Side-chain swaps in a minibinder against guanylate kinase

The surface covered by the binder, on a guanylate kinase from Lactobacillaceae, ran from a glycine-rich loop and its adjoining helix, across strands bearing tyrosines, to a loop carrying arginines and glutamates. The binder was a helical miniprotein of 63 residues. All structures and changes in binding came from a computational model judging predicted interfaces, and none was measured.

Target sequence: MTTKRIFVITGPTGSGKTTVSHYLRSQYQIPQVITHTTRAPREGEVGGRDYYFETPASFVTKHYLEHVTYSGNQYGSSREGLAAAWERSPLISIVLDTAGAITYARELGEQAVVIYLEVADQEALIQRLTKRGDLPSRIKKRVASDEYLRDQALPVGLVGHAHVIVNDDWQATRRQLDELVTEYCQHDVVTKD

Starting binder sequence: MLEEELRELFERLLEELPDAEEIISAYKNGEPHREAEIQLDSHFEEHGFSEDATKEFYRQIQS

Predicted structure:
């Protein structure tokens, strides 16, 4: 029995979300979910690859997990889009902002594996507190402090719900990604006695 | 005018946006297209590039 999961990759600009997404696709054949837009295609864009290009009327026929409006156009990821991706692979991925990642964690529960990417230094404290086994409420208090918020990127809504990976050494990051993917792949593999 | 703005756009993109070359490649290959577009657009807006320069950027990276 193959458990369907979606890796939700999130984090601030410069955290390496594109690099991680590409790594999951190239190394593990974990495809990206195709999202929807009402924006007209630009030259070179391909429907069914870059987006599902919708009209305003067709856009509202889908069941969105998250959507945003940007420059007068709507963008969103739908349950239909996830289902289509899951027909091709039990493990799929998506890159979202942190609001979208929080929604995915809430709506999909254990199916959503949230990966939050951070750059060095700001993440060392959260990683140490999580590794130490501090209670989620205590971690939330620490990361909500005025001084810590000036130096920290992890949104409070993801504390205790995300796998935080500090992406400042690619070899170490790949190893963390490999361990995480292996955990979810091996749940479907028969264990030797 | 536009040509100079476009040159500056490319130069600042490659110098200042982390992973810029990978993001451009992701946009062109459609994986992950939406996130790549968002990062590019946010960079251009933050630095005040014109809509005309931004449109020309997208046209040029596809040719």
């Amino acid at each position: 029995m193959t458990t369907k999961r979606i890796f939700v990759i999130t984090g601030p600009t410069g955290s390496g979300k594109t690099t991680v997404s590409h790594y999951l696709r190239s190394q593990y054949q974990i495809p990206q979910v195709i999202t929807h837009t009402t924006r007209a295609p630009r030259e070179g864009e391909v429907g069914g690859r870059d987006y599902y290009f919708e009209t305003p009327a067709s856009f509202v026929t889908k069941h969105y997990l998250e959507h945003v409006t940007y420059s007068g156009n709507q963008y969103g990821s739908s349950r239909e889009g996830l289902a289509a991706a899951w027909e091709r692979s039990p493990l799929i991925s998506i890159v979202l902002d942190t609001a979208g990642a929080i929604t995915y964690a809430r709506e999909l529960g254990e199916q959503a594996v949230v990966i939050y990417l951070e750059v060095a230094d700001q993440e060392a404290l959260i990683q140490r507190l999580t590794k130490r086994g501090d209670l989620p409420s205590r971690i939330k208090k620490r990361v909500a402090s005025d001084e810590y918020l000036r130096d920290q990127a992890l949104p409070v809504g993801l504390v205790g719900h995300a796998h935080v990976i500090v992406n400042d050494d690619w070899q170490a990051t790949r190893r963390q990604l490999d361990e995480l993917v292996t955990e979810y792949c091996q749940h479907d593999v028969v264990t030797k006695d | 005018m536009l040509e100079e703005e476009l040159r500056e756009l490319f130069e600042r993109l490659l110098e200042e946006l982390p992973d810029a070359e990978e993001i451009i490649s992701a946009y062109k290959n459609g994986e992950p297209h939406r996130e790549a577009e968002i990062q590019l657009d946010s960079h251009f807006e933050e630095h005040g590039f014109s809509e005309d320069a931004t449109k020309e950027f997208y046209r040029q990276i596809q040719s």

Each design was built from, and compared with, the best one so far, called the reference. Swapped residues always belonged to the binder, and the residues they touched to the target.

The first design put asparagine in place of Tyr58, which had rested against the target's Arg42. The swap was predicted to destabilize the complex. Asparagine hardly reached the arginine, the binder shifted, and its Tyr27 lost hydrogen bonds to target Arg42 and Glu45. The large ring had probably helped seat this edge of the interface.

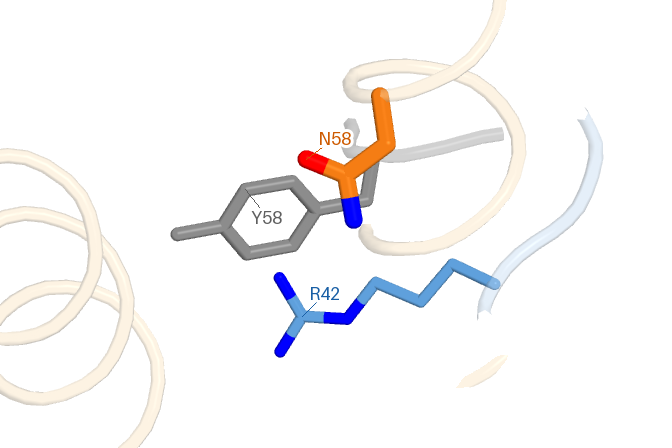
Asparagine in place of Tyr58 beside Arg42, with the old side chain gray, the new one orange and the target blue. These views use one predicted model apiece and draw its polar contacts as dashes; the text goes by what most predictions agree on, which may be fewer bonds.

Next came leucine in place of Ile38, a third-helix residue with no steady target contact. This was predicted to stabilize the complex, and the design became the reference. Leu38 lay against target Tyr70 and Tyr75, while binder Asp19 gained a salt bridge to target Arg128. Moving the side chain's branch outward apparently let it reach the aromatic rings.

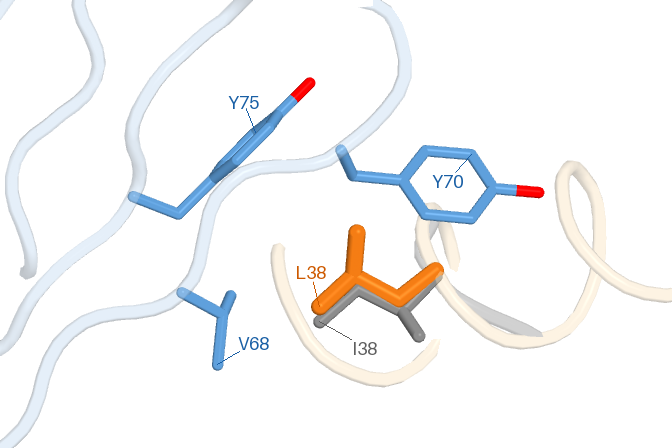
Leucine in place of Ile38 near target Val68, Tyr70 and Tyr75, with the old binder laid onto the new pose.

One design combined arginine in place of Glu21, phenylalanine in place of Glu22, valine in place of Ala26 and proline in place of Glu37. Glu21 had paired with target Arg132 and Arg138, Glu22 with Arg132, and Ala26 had touched Thr18. Glu37 had bridged Arg39 and Arg42 and hydrogen-bonded to Tyr51 and Tyr75. A large destabilization was predicted, with no reliable placement of the binder. Proline could have both disrupted the helix and erased that polar network, though its effect was not isolated.

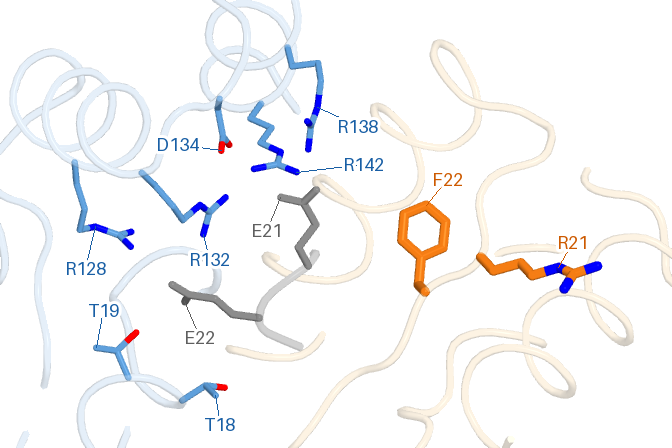
Arginine and phenylalanine in place of Glu21 and Glu22, overlaid on the earlier pose near target Thr18, Arg132 and Arg138.

Lysine in place of Leu14 came with aspartate in place of Glu15 and arginines in place of Leu38 and Glu46. Leu14's backbone had bonded to target Arg142, Glu15 and Glu46 had paired with Lys141 and Arg150 respectively, and Leu38 had met Tyr70 and Tyr75. The set was predicted to destabilize the complex severely. No dependable pose emerged, and a charge forced into the leucine's aromatic niche was one plausible cause.

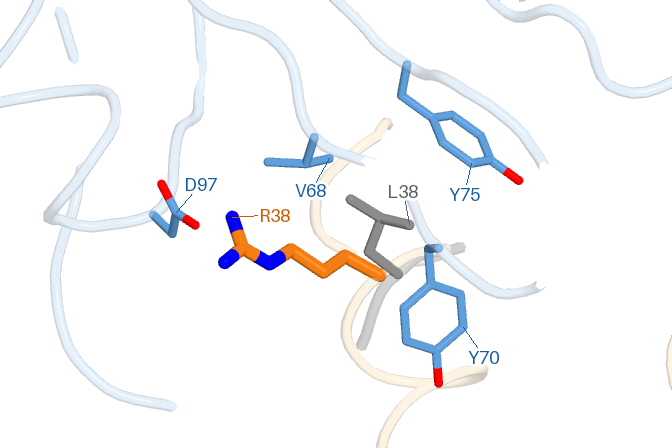
Arginine in place of Leu38, overlaid on the earlier pose near target Val68, Tyr70, Tyr75 and Asp97.

Another design had phenylalanine in place of Tyr27, which had hydrogen-bonded to target Arg42 and Glu45, and aspartate in place of Glu31, which had paired with Arg25. Together they were predicted to stabilize the complex, and both were carried forward. In a shifted pose, Phe27 had no steady contact, while Asp31 kept the salt bridge and added hydrogen bonds to target His22 and Gln32. Closer seating of this binder loop may have outweighed bonds lost around the first helix.

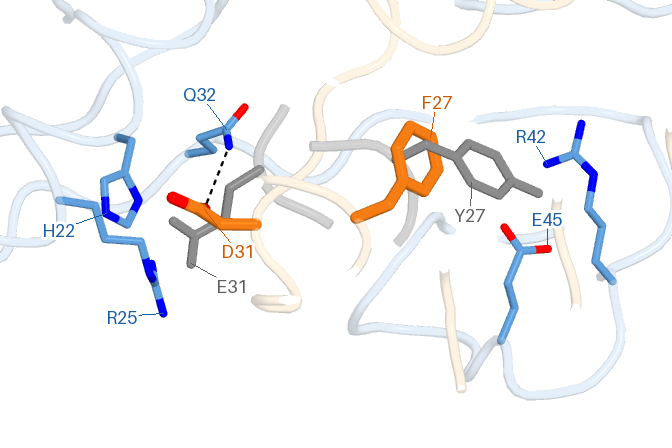
Aspartate in place of Glu31 and phenylalanine in place of Tyr27, with target His22, Arg25, Gln32, Arg42 and Glu45.

The next swaps were arginine in place of Glu11, phenylalanine in place of Leu17, asparagine in place of His33 and glutamate in place of Gln39. Glu11 had lacked a steady partner, Leu17 and Gln39 had grazed target Thr13, and His33 had contacted Thr18 and Val95. The prediction was a more stable complex, making this the reference. Phe17 packed against Thr13, and Glu39 hydrogen-bonded to it and paired with target Lys17. Asn33 kept the histidine's partners, and Arg11 stayed free. A better grip around the glycine-rich loop seemed the likely gain, but no single swap could be credited.

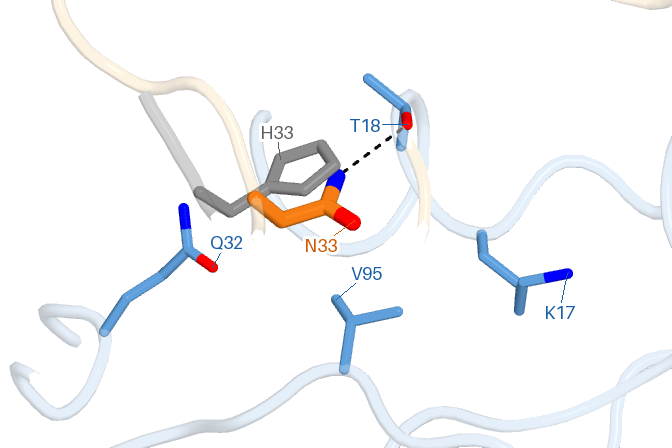
Asparagine in place of His33 among target Lys17, Thr18, Gln32 and Val95.

Proline was then tried in place of Ser42, whose backbone had hydrogen-bonded to target Tyr70. It was predicted to destabilize the complex greatly, and the binder could not be placed with confidence. Lacking an amide hydrogen, proline probably distorted the third helix where it met the tyrosine.

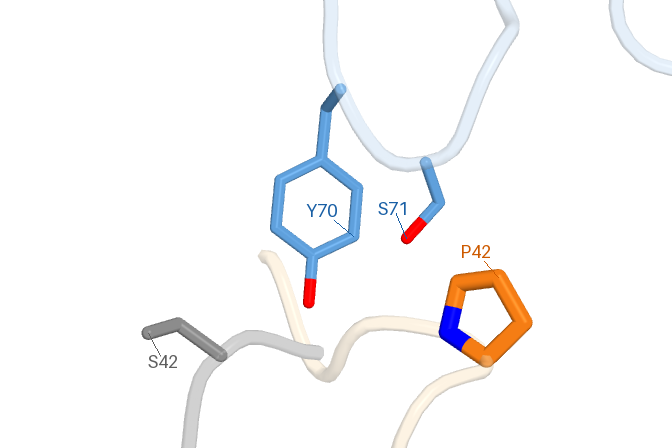
Proline in place of Ser42, overlaid on the earlier pose beside target Tyr70 and Ser71.

Proline in place of Glu22 was paired with arginine in place of the binder's Glu45. Glu22 had only brushed target Thr18, Thr19 and Arg132, while Glu45 had hydrogen-bonded to Tyr70. Predicted stability was about unchanged, and the reference stayed. Pro22 still brushed the threonines, and Arg45 bonded to target Ser71, perhaps trading one peripheral bond for another.

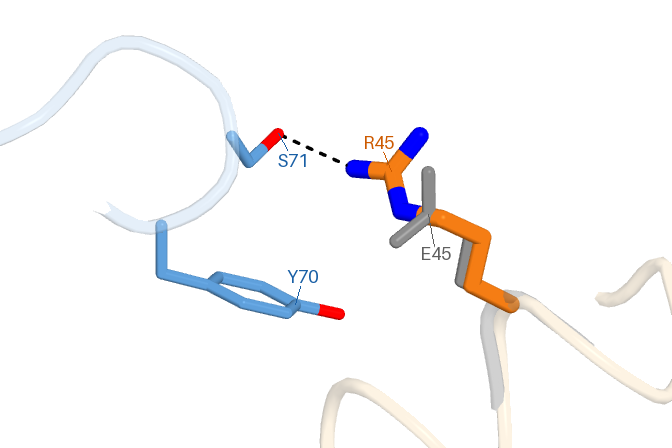
Arginine in place of binder Glu45 near target Tyr70 and Ser71.

Prolines in place of Glu22 and Arg34 accompanied glutamate in place of Ser25 and serine in place of Pro32. Glu22 and Ser25 had made little or no contact, and Pro32's backbone had bonded to target Gln32. Arg34 had lain against Tyr51 and Tyr75 and paired with Glu66. These swaps were predicted to destabilize the complex sharply, leaving no trustworthy pose. Since Pro22 had been tolerated, suspicion fell mainly on replacing the well-connected arginine with proline.

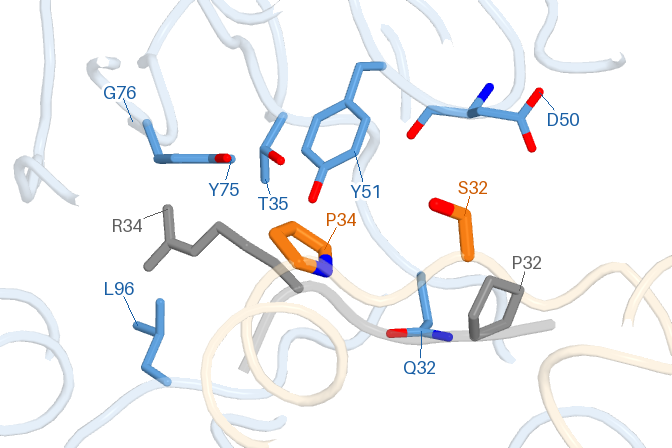
Proline in place of Arg34 and serine in place of Pro32, overlaid on the earlier pose near target Gln32, Tyr51 and Tyr75.

Tyrosine went in place of Ala20, which had skimmed target Arg132, and leucine in place of Ser42, the backbone partner of Tyr70. The pair was predicted to destabilize the complex. Leu42 kept the backbone bond and Tyr20 found no steady partner, but the binder moved and its Asp19 lost hold of target Gly14 and Gly16. Added bulk may have nudged it off that loop.

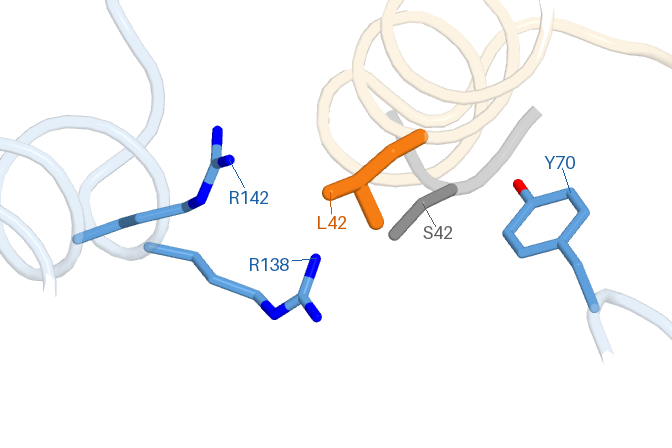
Leucine in place of Ser42, with target Tyr70, Arg138 and Arg142.

Arginine in place of Glu21 was tried with serine in place of Glu35. Glu21 had touched target Arg132, and Glu35 had fitted against Val95, Leu96 and the like-charged Asp97. The complex was predicted to be about as stable as before, so neither was kept. Arg21 made no steady contact, and Ser35 touched only Val95. Relief from charge repulsion may have offset the lost packing.

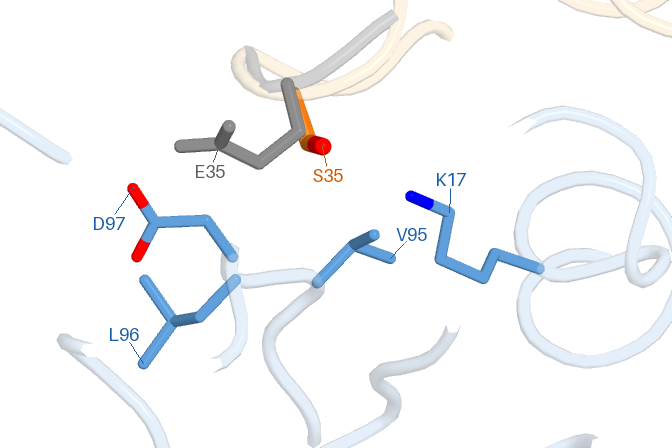
Serine in place of Glu35 near target Lys17, Val95, Leu96 and Asp97.

A further design had threonine in place of Phe17, isoleucine in place of Glu22, and aspartates in place of Asn33 and Glu37. Phe17 had covered target Thr13, Glu22 had made only glancing contacts, Asn33 had met Thr18 and Val95, and Glu37 had held Arg39, Arg42 and Tyr51. Strong destabilization was predicted. Both aspartates kept those partners and Ile22 packed against Thr18 and Thr19, but Thr17 left Thr13. The shifted binder also lost hydrogen bonds to target Thr13, Gly16 and Gln32. Those losses probably contributed, though the contacts did not fully explain so large a drop.

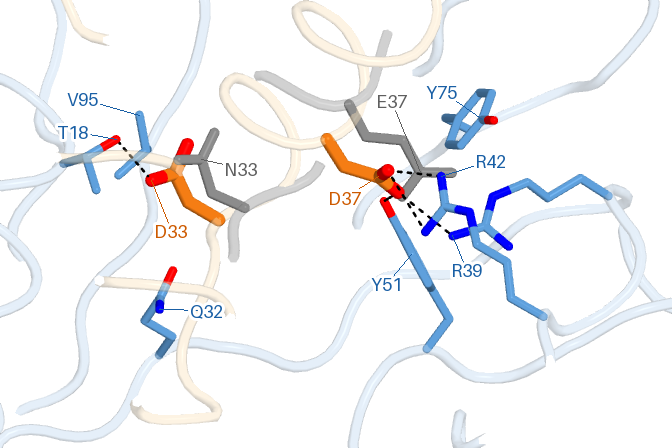
Aspartates in place of Glu37 and Asn33, with target Thr18, Arg39, Arg42, Tyr51 and Val95.

Serine in place of Ala26 was combined with tyrosines in place of Asn33 and Glu37 and leucine in place of binder Glu45. Ala26 had grazed target Thr18, Asn33 had bonded to it, Glu37 had bridged Arg39 and Arg42, and Glu45 had bonded to Tyr70. The combination was predicted to destabilize the complex heavily, and its pose was uncertain. Crowding by the new rings and loss of the salt bridges were both plausible causes.

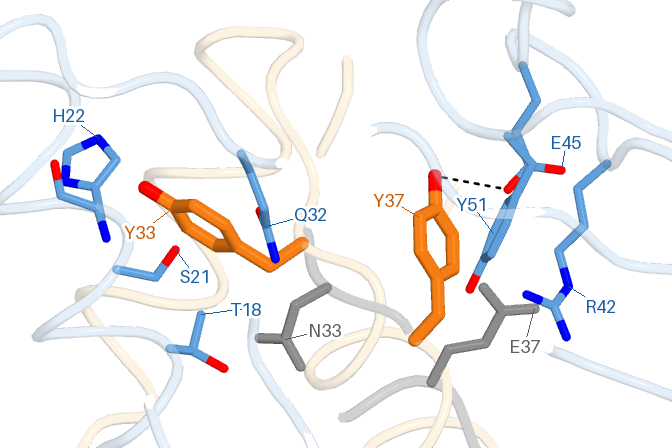
Tyrosines in place of Glu37 and Asn33, with target Thr18, Gln32, Arg42 and Tyr51.

Alanines in place of Leu13 and Arg34 came with serine in place of Pro32 and glutamate in place of Asp52. Leu13 had brushed target Arg142, Arg34 had engaged Tyr51, Tyr75 and Glu66, Pro32 had bonded to Gln32, and Asp52 had no steady partner. This design was predicted to destabilize the complex. Ser32 preserved the backbone bond, and Ala13 and Glu52 stayed clear of the target. Ala34 retained only Tyr51, so the missing salt bridge and packing were the likeliest cost.

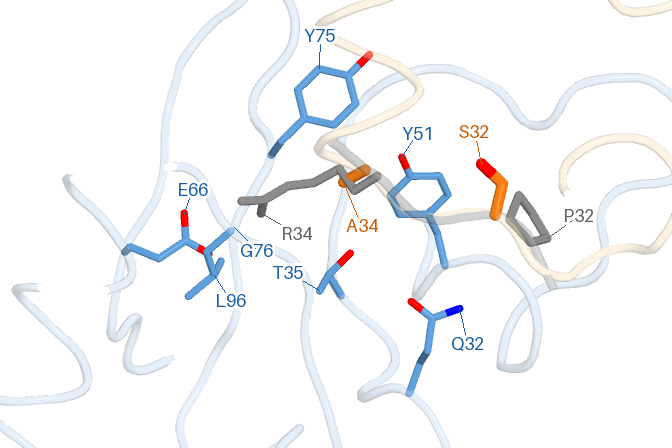
Alanine in place of Arg34 and serine in place of Pro32, with target Gln32, Tyr51, Glu66 and Tyr75.

Histidine was tried alone in place of Glu35, the neighbor of target Val95, Leu96 and Asp97. The model predicted a far less stable complex and found no convincing pose. Because a design with serine here had been tolerated, the rigid ring's poor fit seemed a better explanation than the loss of charge.

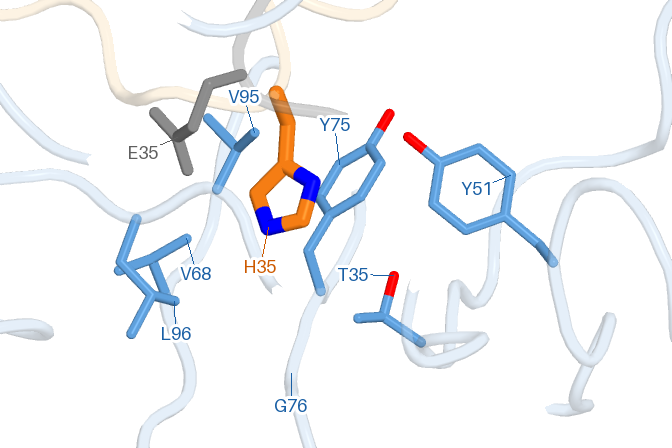
Histidine in place of Glu35, overlaid on the earlier pose near target Tyr75, Val95 and Leu96.

Another set put threonine in place of Ile23, glutamate in place of Asn29, glutamine in place of Asp41 and phenylalanine in place of Gln62. Ile23 had leaned on target Thr18, Asp41 had engaged Arg42 and Tyr70, and the other two had made little or no contact. The swaps were predicted to destabilize the complex. Glu29 gained a hydrogen bond to target His22 and Phe62 remained peripheral, but Thr23 scarcely reached Thr18. Gln41 lost the Arg42 salt bridge and the backbone bond to Tyr70. These losses presumably outweighed the gain.

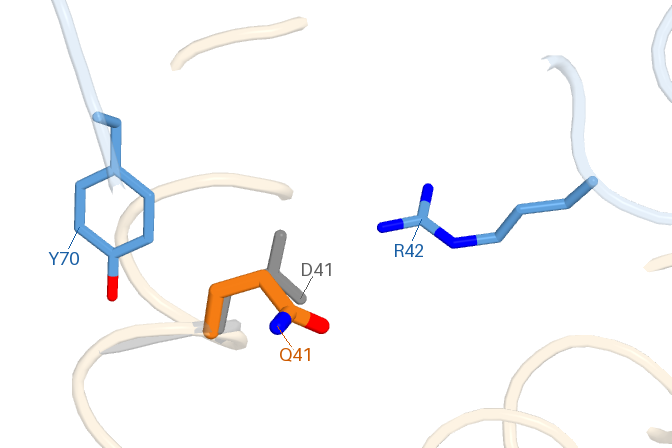
Glutamine in place of Asp41 beside target Arg42 and Tyr70.

Aspartate went in place of Glu15, which had paired with target Arg138 and bonded through its backbone to Arg142. Little change in stability was predicted, and the reference was retained. Asp15 had no steady contact, suggesting that these probably exposed interactions had added little.

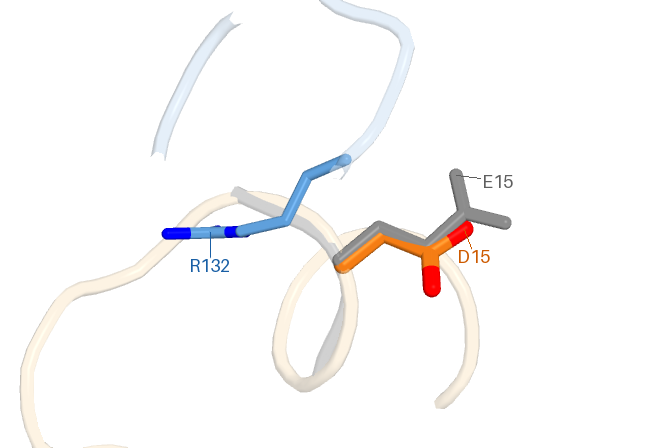
Aspartate in place of Glu15 with target Arg132, the old binder laid onto the new pose.

Leucine in place of Asp19 was joined by histidine in place of Ala26, threonine in place of Asn29 and isoleucine in place of Arg34. Asp19 had held target Gly14 and Gly16, Ala26 had grazed Thr18, Asn29 had been free, and Arg34 had met Tyr51, Tyr75 and Glu66. The design was predicted to destabilize the complex greatly, with no reliable pose. Hydrophobic residues at two polar anchors were a likely cause, though the effects could not be separated.

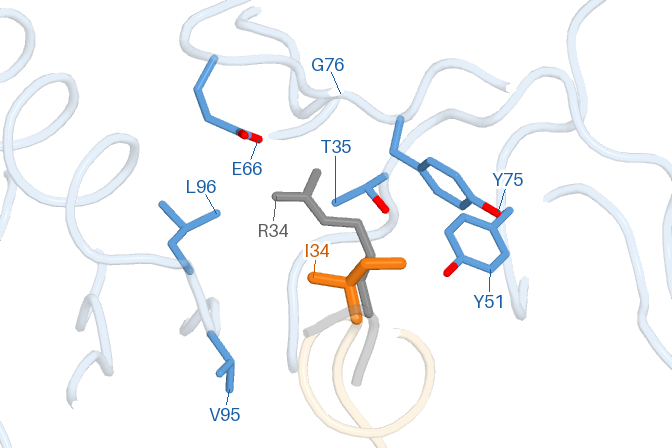
Isoleucine in place of Arg34, overlaid on the earlier pose near target Tyr51, Glu66 and Tyr75.

The best design overall carried Arg11, Phe17, Phe27, Asp31, Asn33, Leu38 and Glu39, and was predicted to form a far more stable complex than the starting binder, with a confidently modelled interface.

Its sequence: MLEEELRELFRRLLEEFPDAEEIISAFKNGDPNREAELELDSHFEEHGFSEDATKEFYRQIQS

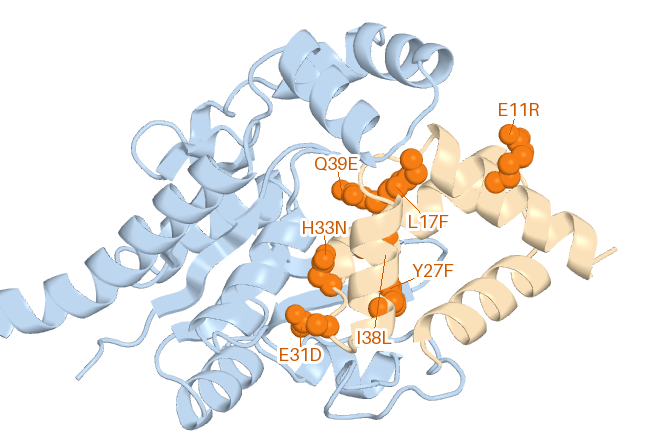
The whole final complex, with the target pale blue, the binder pale orange and side chains that differ from the start as orange spheres.

The predictions favored an interface carried by the binder's third helix. There, Arg34 met target Glu66, Tyr51 and Tyr75, the acids Glu37 and Asp41 faced the target loop bearing Arg39 and Arg42, and Glu39 reached Lys17 and Thr13. Leucine at position 38, against target Tyr70 and Tyr75, was the only gain traced to a single swap. Around that helix, the favored binder had a short acid at 31 for target Arg25 and Gln32, asparagine at 33 and isoleucine at 23 for Thr18, phenylalanine at 17 and aspartate at 19 along the glycine-rich loop, and tyrosine at 58 against Arg42. Most of these preferences were inferred from grouped swaps.

The predictions argued against proline at binder position 42, histidine at 35 and asparagine at 58, each tested alone. Less directly, they disfavored other prolines in the third helix, a charge at 38, and giving up the binder's Asp19, Arg34, Glu37 or Asp41. Binder positions 15, 21, 22 and 45 each accepted a swap with little predicted change, as did 35 when made smaller, and these appeared to offer the most room for variation.